The binder, an antibody Fv, covered a surface of strands and loops on a DUF551 domain-containing protein from Betaproteobacteria. The strands presented aromatic side chains, and the surrounding loops added more aromatics and several acidic residues. All structures and rankings described here were computed, and none reflects a measurement of binding.

Target sequence: MHLNPLQRLLRWISVEESLPDSDLTVMTFSPVGSDDPVWLGYWDGEFWYSAEGFRIFVTHWMEFPEPPTEASHGA

Starting design: VH: EVQLQQPGPVLVKPGPSVKISCKASGFTFTDYWMHWVKQSHGKSLEWIGLVIPASGKTYYNQQFKGKATLTVDTSSSTAYMDLNSLTSEDSAVYYCTRPYFLRRGMDVWGTGTTVTVSS VL: QIVLTQSPALMAASPGEKVTITCSVSSSVFFFLLHWYQQKSETSPKPWIYGTSNLASGVPVRFSGSGSGTSYSLTISSMEAEDAATYYCQQFFNHTSTFGGGTKLEIK

Here is the predicted structure of the unmutated complex.
């Protein structure tokens, strides 16, 4: 699959590769046990939870993308 | 079947502390954050804070920092809230409550404990 | 720091009347994190509407919810005596929760 440059800046990070800071809400991929496998979640240093506060099984996570900006230098 | 059981009403004097229990049954206690909510008679619901049972980590509403202490005993599936330095402003019904795993808000509420601080 | 302001604080409605209760949020929230609860005297709050517009189990279809951004509402298409209660909106995100001040709805 060929991604444009912006898609390459946003990628799913495997929990086996790294984990987010424990005070950070991130996007989570939870392939089992949920109607919405892509959602908001939280790593507490020991377990993964949904942003709503229940235990989830997470395989990948991603930081939120930066907010959109006006492209005045679009060339 | 999913239940959060709290003690009945308590009458206490100003100054000391009170500890309120919330016994969970019918679900895996360590899979859900436990929240606490205050409701003064005839008034709105106020969020006090939450405890994460698996780690004991807590988050508090700033208005309740120093007033409330949230703990758990995972061996008995029980959450506790300690209220210190009691005044008449602490008279309220206190609820424990748990979120729903399908992202449907707080679906299970405790039976509520009425605390009366008499002068 | 999010504040939820409900309006009105108190109202009454006759059987059959349409009722609308509002919840204004101090800054925009995700609509799927905004919930409503019904509470009757001497009982714990009950889940009523979740994610802005979805009825909780057992809630009559005369209830509906709508809204986005900073403005949300709960509507009863035709008031019934059993609907007399206090209704609360709630938001929970990033380890903090906020409740609205409540709307006490009475039957005339």
């Amino acid at each position: 699959m060929h991604l444009n440059p912006l898609q390459r800046l946003l990628r799913w990070i495997s929990v086996e590769e790294s984990l987010p800071d424990s005070d950070l809400t991130v996007m989570t991929f939870s392939p089992v046990g949920s109607d919405d496998p892509v959602w908001l979640g939280y790593w507490d240093g020991e377990f993964w939870y949904s942003a709503e506060g229940f235990r989830i099984f997470v395989t990948h996570w991603m930081e939120f993308p930066e907010p959109p900006t006006e492209a005045s230098h679009g060339a | 079947e999913v239940q959060l059981q709290q003690p009945g009403p308590v009458l206490v004097k100003p100054g000391p502390s009170v500890k309120i229990s919330c016994k969970a049954s019918g679900f895996t206690f360590t899979d859900y954050w436990m929240h606490w909510v205050k409701q003064s008679h005839g008034k709105s619901l106020e969020w006090i804070g939450l405890v994460i049972p698996a780690s004991g980590k807590t988050y508090y509403n700033q208005q309740f920092k120093g007033k409330a202490t949230l703990t758990v005993d995972t061996s008995s599936s029980t959450a506790y809230m300690d209220l210190n330095s009691l005044t008449s402003e602490d008279s309220a019904v206190y609820y424990c409550t748990r979120p729903y795993f399908l992202r449907r808000g707080m679906d299970v509420w405790g039976t509520g404990t009425t605390v009366t601080v008499s002068s | 720091q999010i504040v939820l302001t409900q309006s009105p604080a108190l109202m009454a409605a006759s059987p059959g009347e349409k009722v609308t209760i509002t919840c204004s949020v101090s800054s925009s929230v995700f609509f799927f994190l905004l919930h409503w609860y019904q509470q009757k005297s001497e009982t714990s709050p009950k889940p009523w509407i979740y994610g802005t517009s979805n009825l909780a189990s057992g809630v009559p279809v005369r209830f509906s919810g709508s809204g986005s951004g900073t403005s949300y509402s709960l509507t009863i298409s035709s008031m019934e005596a059993e609907d007399a209660a206090t209704y609360y909106c709630q938001q929970f995100f990033n380890h903090t929760s906020t409740f609205g001040g409540g709307t006490k709805l009475e039957i005339k």

Residues are numbered sequentially along each chain. Binder residues carry the prefix VH or VL, and those without a prefix belong to the target. In the starting model, VH W33 lay against Y42, Y49 and G53, VH R103 reached the acidic pair D36 and E52, and VH D31 paired with R55. Phenylalanines from VL rested against T25, W39, L40 and E52. Each variant was made from, and compared with, the current lead, which at first was the starting design.

The first variant, W to N at VH position 33 in CDR-H1, ranked lower. The tryptophan had covered Y42, Y49 and G53 while its backbone hydrogen-bonded to that of G53. With asparagine, the complex could not be modelled reliably. A small polar amide probably offered too little surface to the target's tyrosine rings.

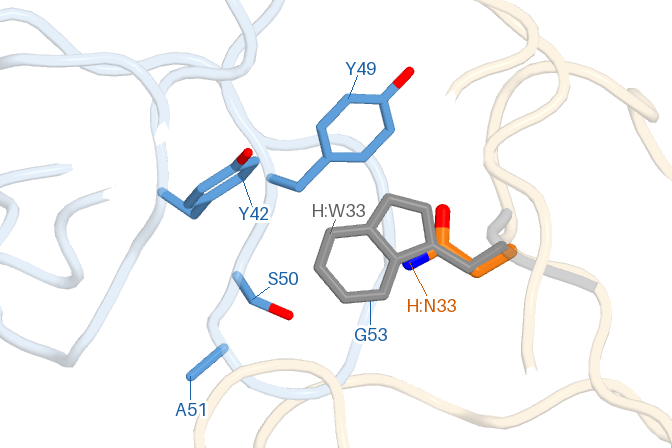
W to N at VH position 33, overlaid on the earlier pose near Y42, Y49 and G53, with the old side chain in gray, the new one in orange and target residues in blue. These views use one predicted model apiece and draw its polar contacts as dashes; the discussion ignores those that don't recur across predictions.

Combining W to F at VH position 33 with F to W at VH position 101 also gave a lower rank. VH F101, in CDR-H3, had rested against F54. Both positions stayed aromatic, yet no dependable pose emerged, so there were no new contacts to explain the result or to separate the two mutations.

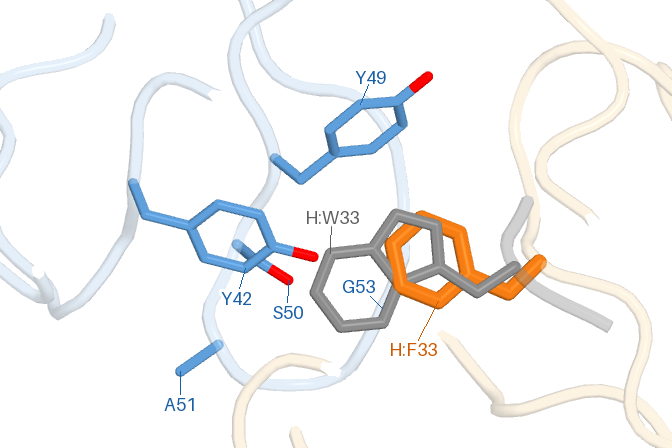
W to F at VH position 33, with Y42, Y49 and G53.

R to F at VH position 103, in CDR-H3, ranked below the current lead. The arginine had formed salt bridges with D36 and E52, hydrogen-bonded to S34 and leaned against W39, E52 and F54. The variant's placement was uncertain. Phenylalanine could suit the aromatic neighbours, but it has no hydrogen-bond donor for the carboxylates, which was the likely difficulty.

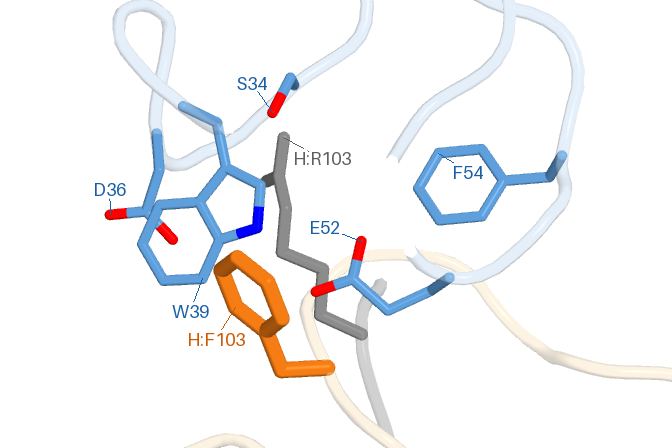
R to F at VH position 103, overlaid on the earlier pose among S34, D36, W39, E52 and F54.

A variant with D to T at VH position 31 and R to N at VH position 103 ranked lower. It removed the charges that had paired with R55 on one side and with D36 and E52 on the other, and it could not be positioned with confidence. Asparagine can donate hydrogen bonds but may have been too short here, although neither mutation could be blamed individually.

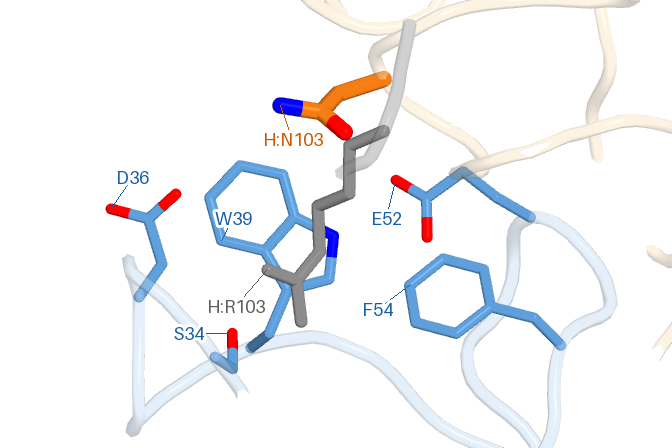
R to N at VH position 103, overlaid on the earlier pose near S34, D36, W39 and E52.

The rank was lower again when L to F at VH position 102 was paired with H to I at VL position 95. The leucine, in CDR-H3, had only grazed D35, whereas the histidine, in CDR-L3, had lain against Y42. No trustworthy pose was obtained, and this variant alone could not show which change mattered.

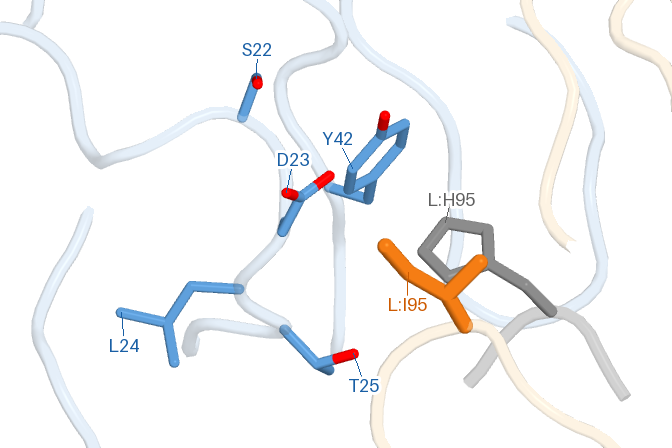
H to I at VL position 95, with T25 and Y42.

L to N at VH position 102 left the rank essentially unchanged. Where leucine had hardly met D35, asparagine settled against it and formed a hydrogen bond. VL F31 also gained contact with W39 and L40. However, VH R103 lost its salt bridge with E52 and its contact with F54, and VL F32 left W39. Gains and losses may have cancelled, and the mutation was not kept.

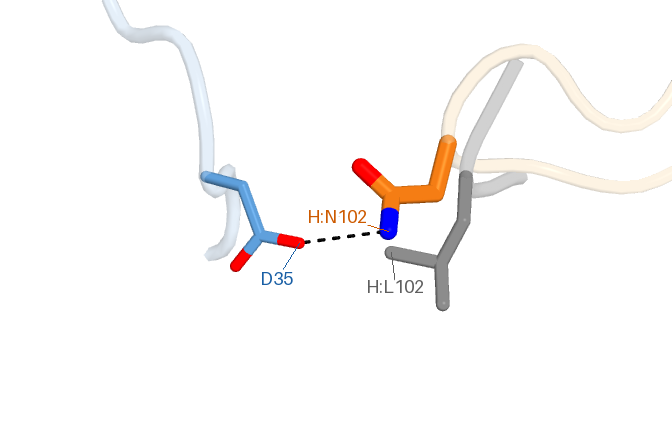
L to N at VH position 102, beside D35.

Y to R at VH position 32, together with F to H at VL position 92, ranked lower. The original rings had rested against F54 and E52, respectively, in the same target loop. Both replacements were more polar and may have covered that loop less well, but the pose was too uncertain to tell.

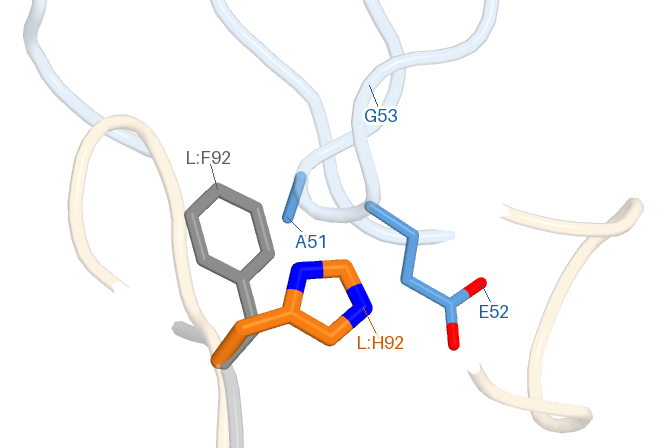
F to H at VL position 92, with A51, E52 and G53.

A lower rank followed P to R at VH position 99 combined with R to I at VH position 103. The compact proline had fitted against E52 and G53, where a long arginine might have been crowded. Isoleucine, meanwhile, could not replace the polar bonds of VH R103. With no reliable model of the complex, either explanation remained possible.

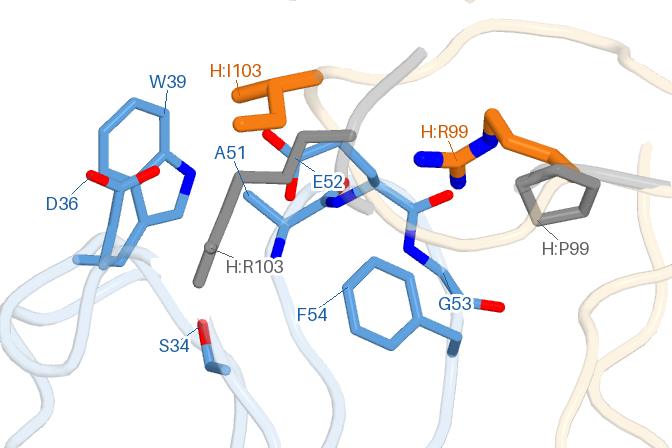
R to I at VH position 103 and P to R at VH position 99, overlaid on the earlier pose near D36, W39, E52 and G53.

On its own, H to I at VL position 95 ranked lower. Replacing the histidine beside Y42 was thus enough to leave the pose unresolved, without any change at VH position 102. A flat, polar ring seemed to suit this tyrosine better than a branched hydrocarbon did.

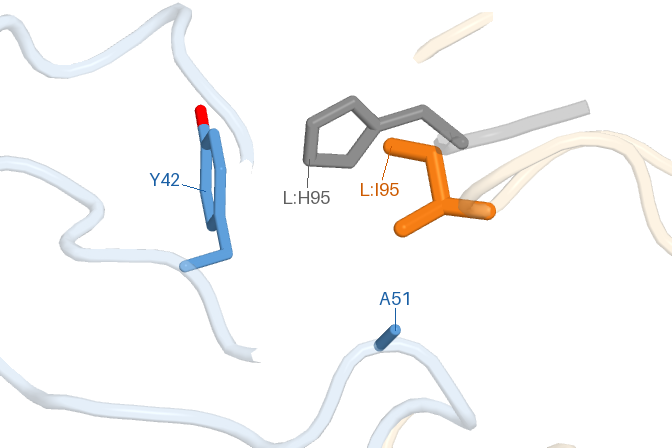
H to I at VL position 95, overlaid on the earlier pose near Y42 and A51.

The variant with Y to G at VH position 100 and N to K at VL position 94 ranked higher and became the current lead. VH position 100 had only marginal contact with F54 before and after. In CDR-L3, the asparagine had just brushed T25, whereas the longer lysine hydrogen-bonded to T25 and the D23 backbone and lay along Y42 and A51. Its backbone also bonded to that of A51.

Elsewhere, VL F31 met L40, and VH R103 gave up its S34 hydrogen bond, E52 salt bridge and F54 contact while gaining a backbone hydrogen bond to E52. The new contacts pointed to the lysine, but glycine could also have altered the shape of CDR-H3, and the two mutations were not tested separately.

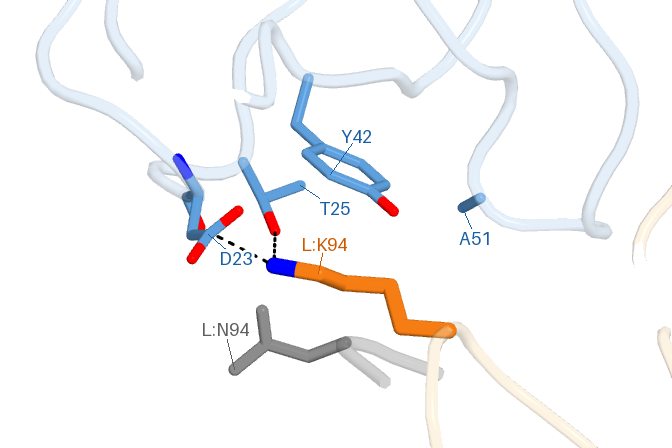
N to K at VL position 94, with D23, T25, Y42 and A51.

F to R at VL position 93 ranked below the new lead. The phenylalanine in CDR-L3 had by then come to rest against A51, and the arginine variant could not be placed reliably. A charged group was probably a poor substitute for a ring against this small nonpolar residue.

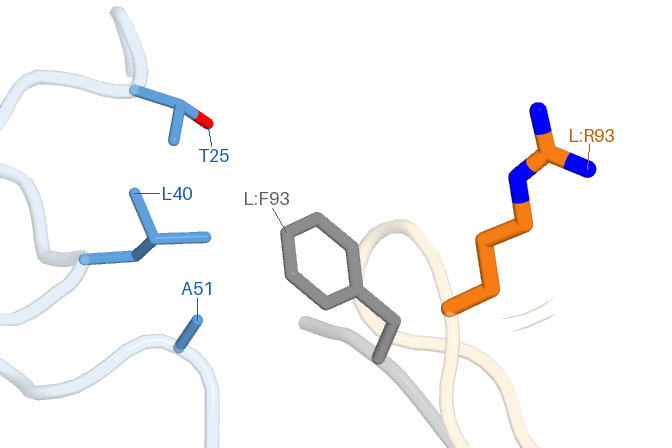
F to R at VL position 93, overlaid on the earlier pose near T25, L40 and A51.

L to N at VH position 102, made in this lead, ranked higher and was carried forward. Leucine had been only loosely in touch with S34, E52 and F54. Asparagine lay against D35 and hydrogen-bonded to S34 and to both the side chain and backbone of D35. VH R103 recovered its S34 hydrogen bond and E52 salt bridge in place of the backbone bond to E52, although VL H95 lost a hydrogen bond to Y42. The mutation had made no clear difference earlier, so the value of an amide facing this polar loop apparently depended on the surrounding residues.

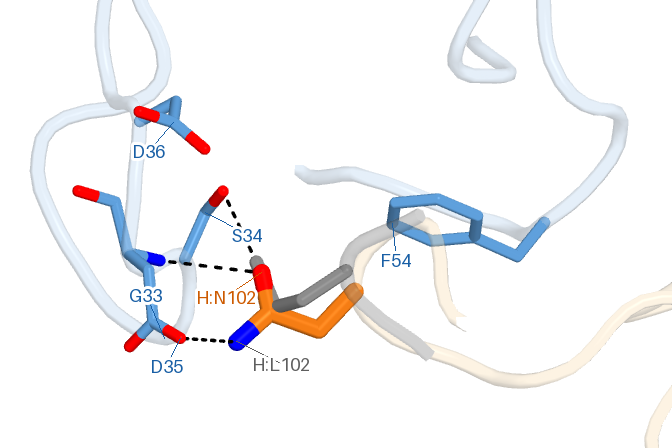
L to N at VH position 102, with S34, D35 and D36.

Changing I to N at VH position 52, in CDR-H2, lowered the rank. Isoleucine had contacted both Y42 and Y49, while asparagine kept only Y49, to which it added a hydrogen bond. Despite added contact at S34 and A51 elsewhere, the salt bridge from VH D31 to R55 disappeared, as did the bonds from VH R103 to S34 and E52. Nonpolar cover for the tyrosines seemed to be worth more than the new hydrogen bond.

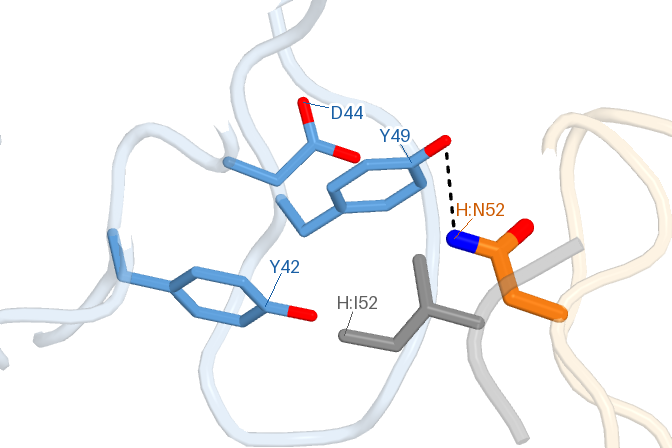
I to N at VH position 52, with Y42, D44 and Y49.

With F to W at VH position 101, the design ranked higher, and this variant became the current lead. Phenylalanine had touched G33 and F54, and the larger indole extended that contact to S34 and I56. VL H95 regained its hydrogen bond to Y42. The broader coverage apparently outweighed the loss of the VH R103 bonds to S34 and E52 and of the VL L33 contact with E52.

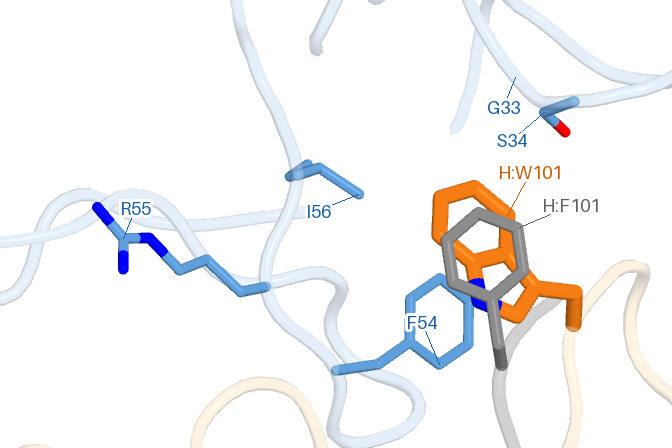
F to W at VH position 101, with G33, S34, F54 and I56.

W to Y at VH position 101 ranked lower. Tyrosine kept G33 and F54 and hydrogen-bonded to the G33 backbone, but it no longer reached S34 or I56. This suggested that ring area mattered more at this site than an added polar bond.

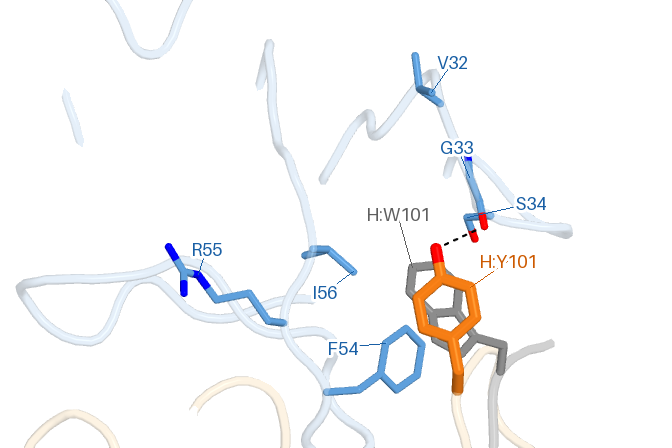
W to Y at VH position 101, with G33, S34, F54 and I56.

W to F at both VH position 33 and VH position 101 ranked about level with the current lead. VH F33 lost Y42 but retained Y49, G53 and the backbone hydrogen bond, while VH F101 retained G33, S34 and F54 but lost I56. The result could have reflected either neutral changes or opposing ones, and the lead was unchanged.

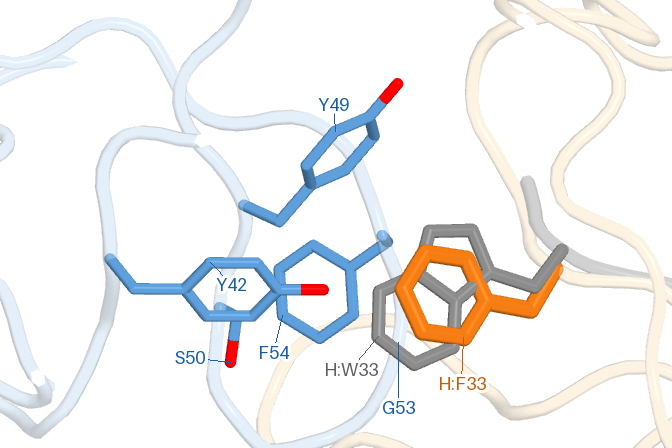
W to F at VH position 33, shown with Y42, Y49, G53 and F54.

W to F at VH position 33 alone ranked higher and was retained. The smaller ring again kept Y49, G53 and the backbone bond while giving up Y42, so the contacts did not explain the gain. Comparison with the preceding variant suggested that losing VH W101 had masked the benefit. Notably, VH F33 and VH W101 together had ranked lower in the starting design. The mutations at VH positions 100 and 102 and VL position 94 had since changed their setting.

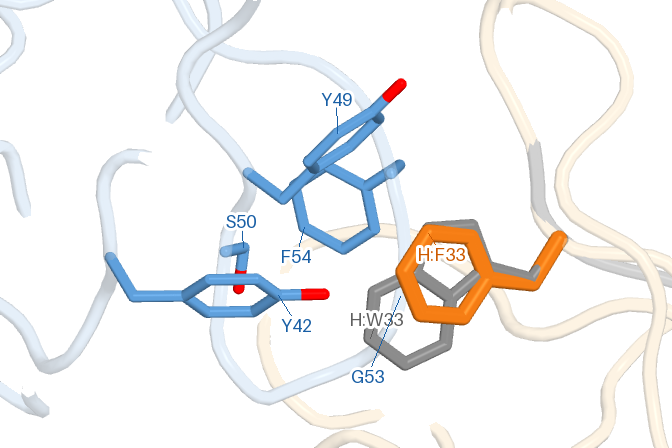
W to F at VH position 33, with Y42, Y49, S50 and G53.

R to H at VH position 103, with F to I at VL position 30, ranked higher and was adopted. In the current lead, the arginine had retained only its D36 salt bridge and W39 contact. Histidine hydrogen-bonded to both D36 and E52 and lay against them and W39, plausibly because imidazole combines a flat ring with hydrogen-bond donors. VL position 30, in CDR-L1, had no consistent target contact with either residue. Histidine was therefore the more visible explanation, but an indirect effect of the isoleucine could not be excluded.

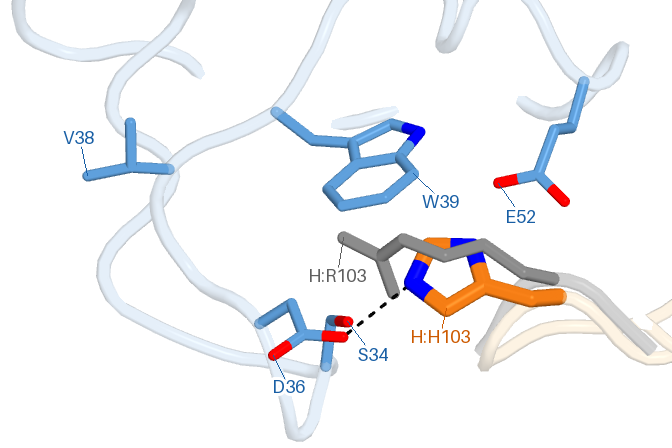
R to H at VH position 103, with S34, D36, W39 and E52.

This last variant was the best overall. It ranked far higher than the starting design, and its interface was predicted with confidence. The mutations it carried gave F33, G100, W101, N102 and H103 in VH, and I30 and K94 in VL.

Final design: VH: EVQLQQPGPVLVKPGPSVKISCKASGFTFTDYFMHWVKQSHGKSLEWIGLVIPASGKTYYNQQFKGKATLTVDTSSSTAYMDLNSLTSEDSAVYYCTRPGWNHRGMDVWGTGTTVTVSS VL: QIVLTQSPALMAASPGEKVTITCSVSSSVIFFLLHWYQQKSETSPKPWIYGTSNLASGVPVRFSGSGSGTSYSLTISSMEAEDAATYYCQQFFKHTSTFGGGTKLEIK

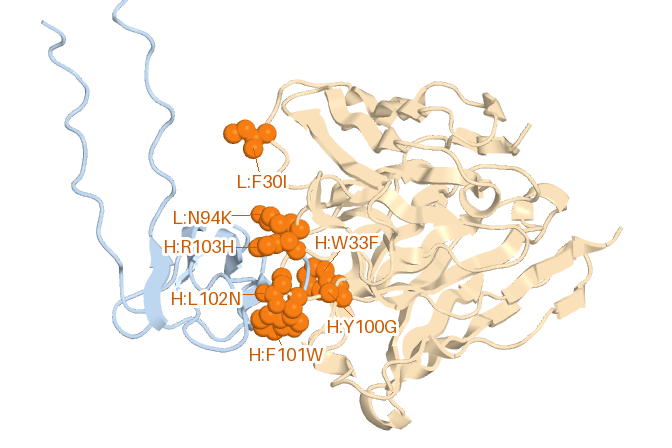
The whole final complex, with the target in pale blue, the binder in pale orange and side chains that differ from the start as orange spheres.

Taken together, the predictions favored nonpolar cover for the target's aromatic residues and well-placed hydrogen-bond donors for its acidic loops. Around Y42, Y49 and G53, they preferred an aromatic ring at VH position 33 (phenylalanine in the later background), isoleucine at VH position 52 and histidine at VL position 95. The patch spanning G33, S34, F54 and I56 was best served by tryptophan at VH position 101. VH D31, VH Y32, VH P99, VL F92 and VL F93 lined the loop from A51 to R55, although only VL F93 among them was varied alone.

For the polar sites, the predictions favored asparagine at VH position 102 facing S34 and D35, and a donor able to reach D36 and E52 from VH position 103, either arginine or histidine. Lysine at VL position 94 linked D23, T25, Y42 and A51. That lysine and VH H103 each arrived with a second mutation, so their individual contributions remained inferred. The predictions argued against small polar side chains at VH positions 33 and 52, smaller rings at VH position 101 in the later designs, purely nonpolar residues at VH position 103 or VL position 95, and arginine at VL position 93.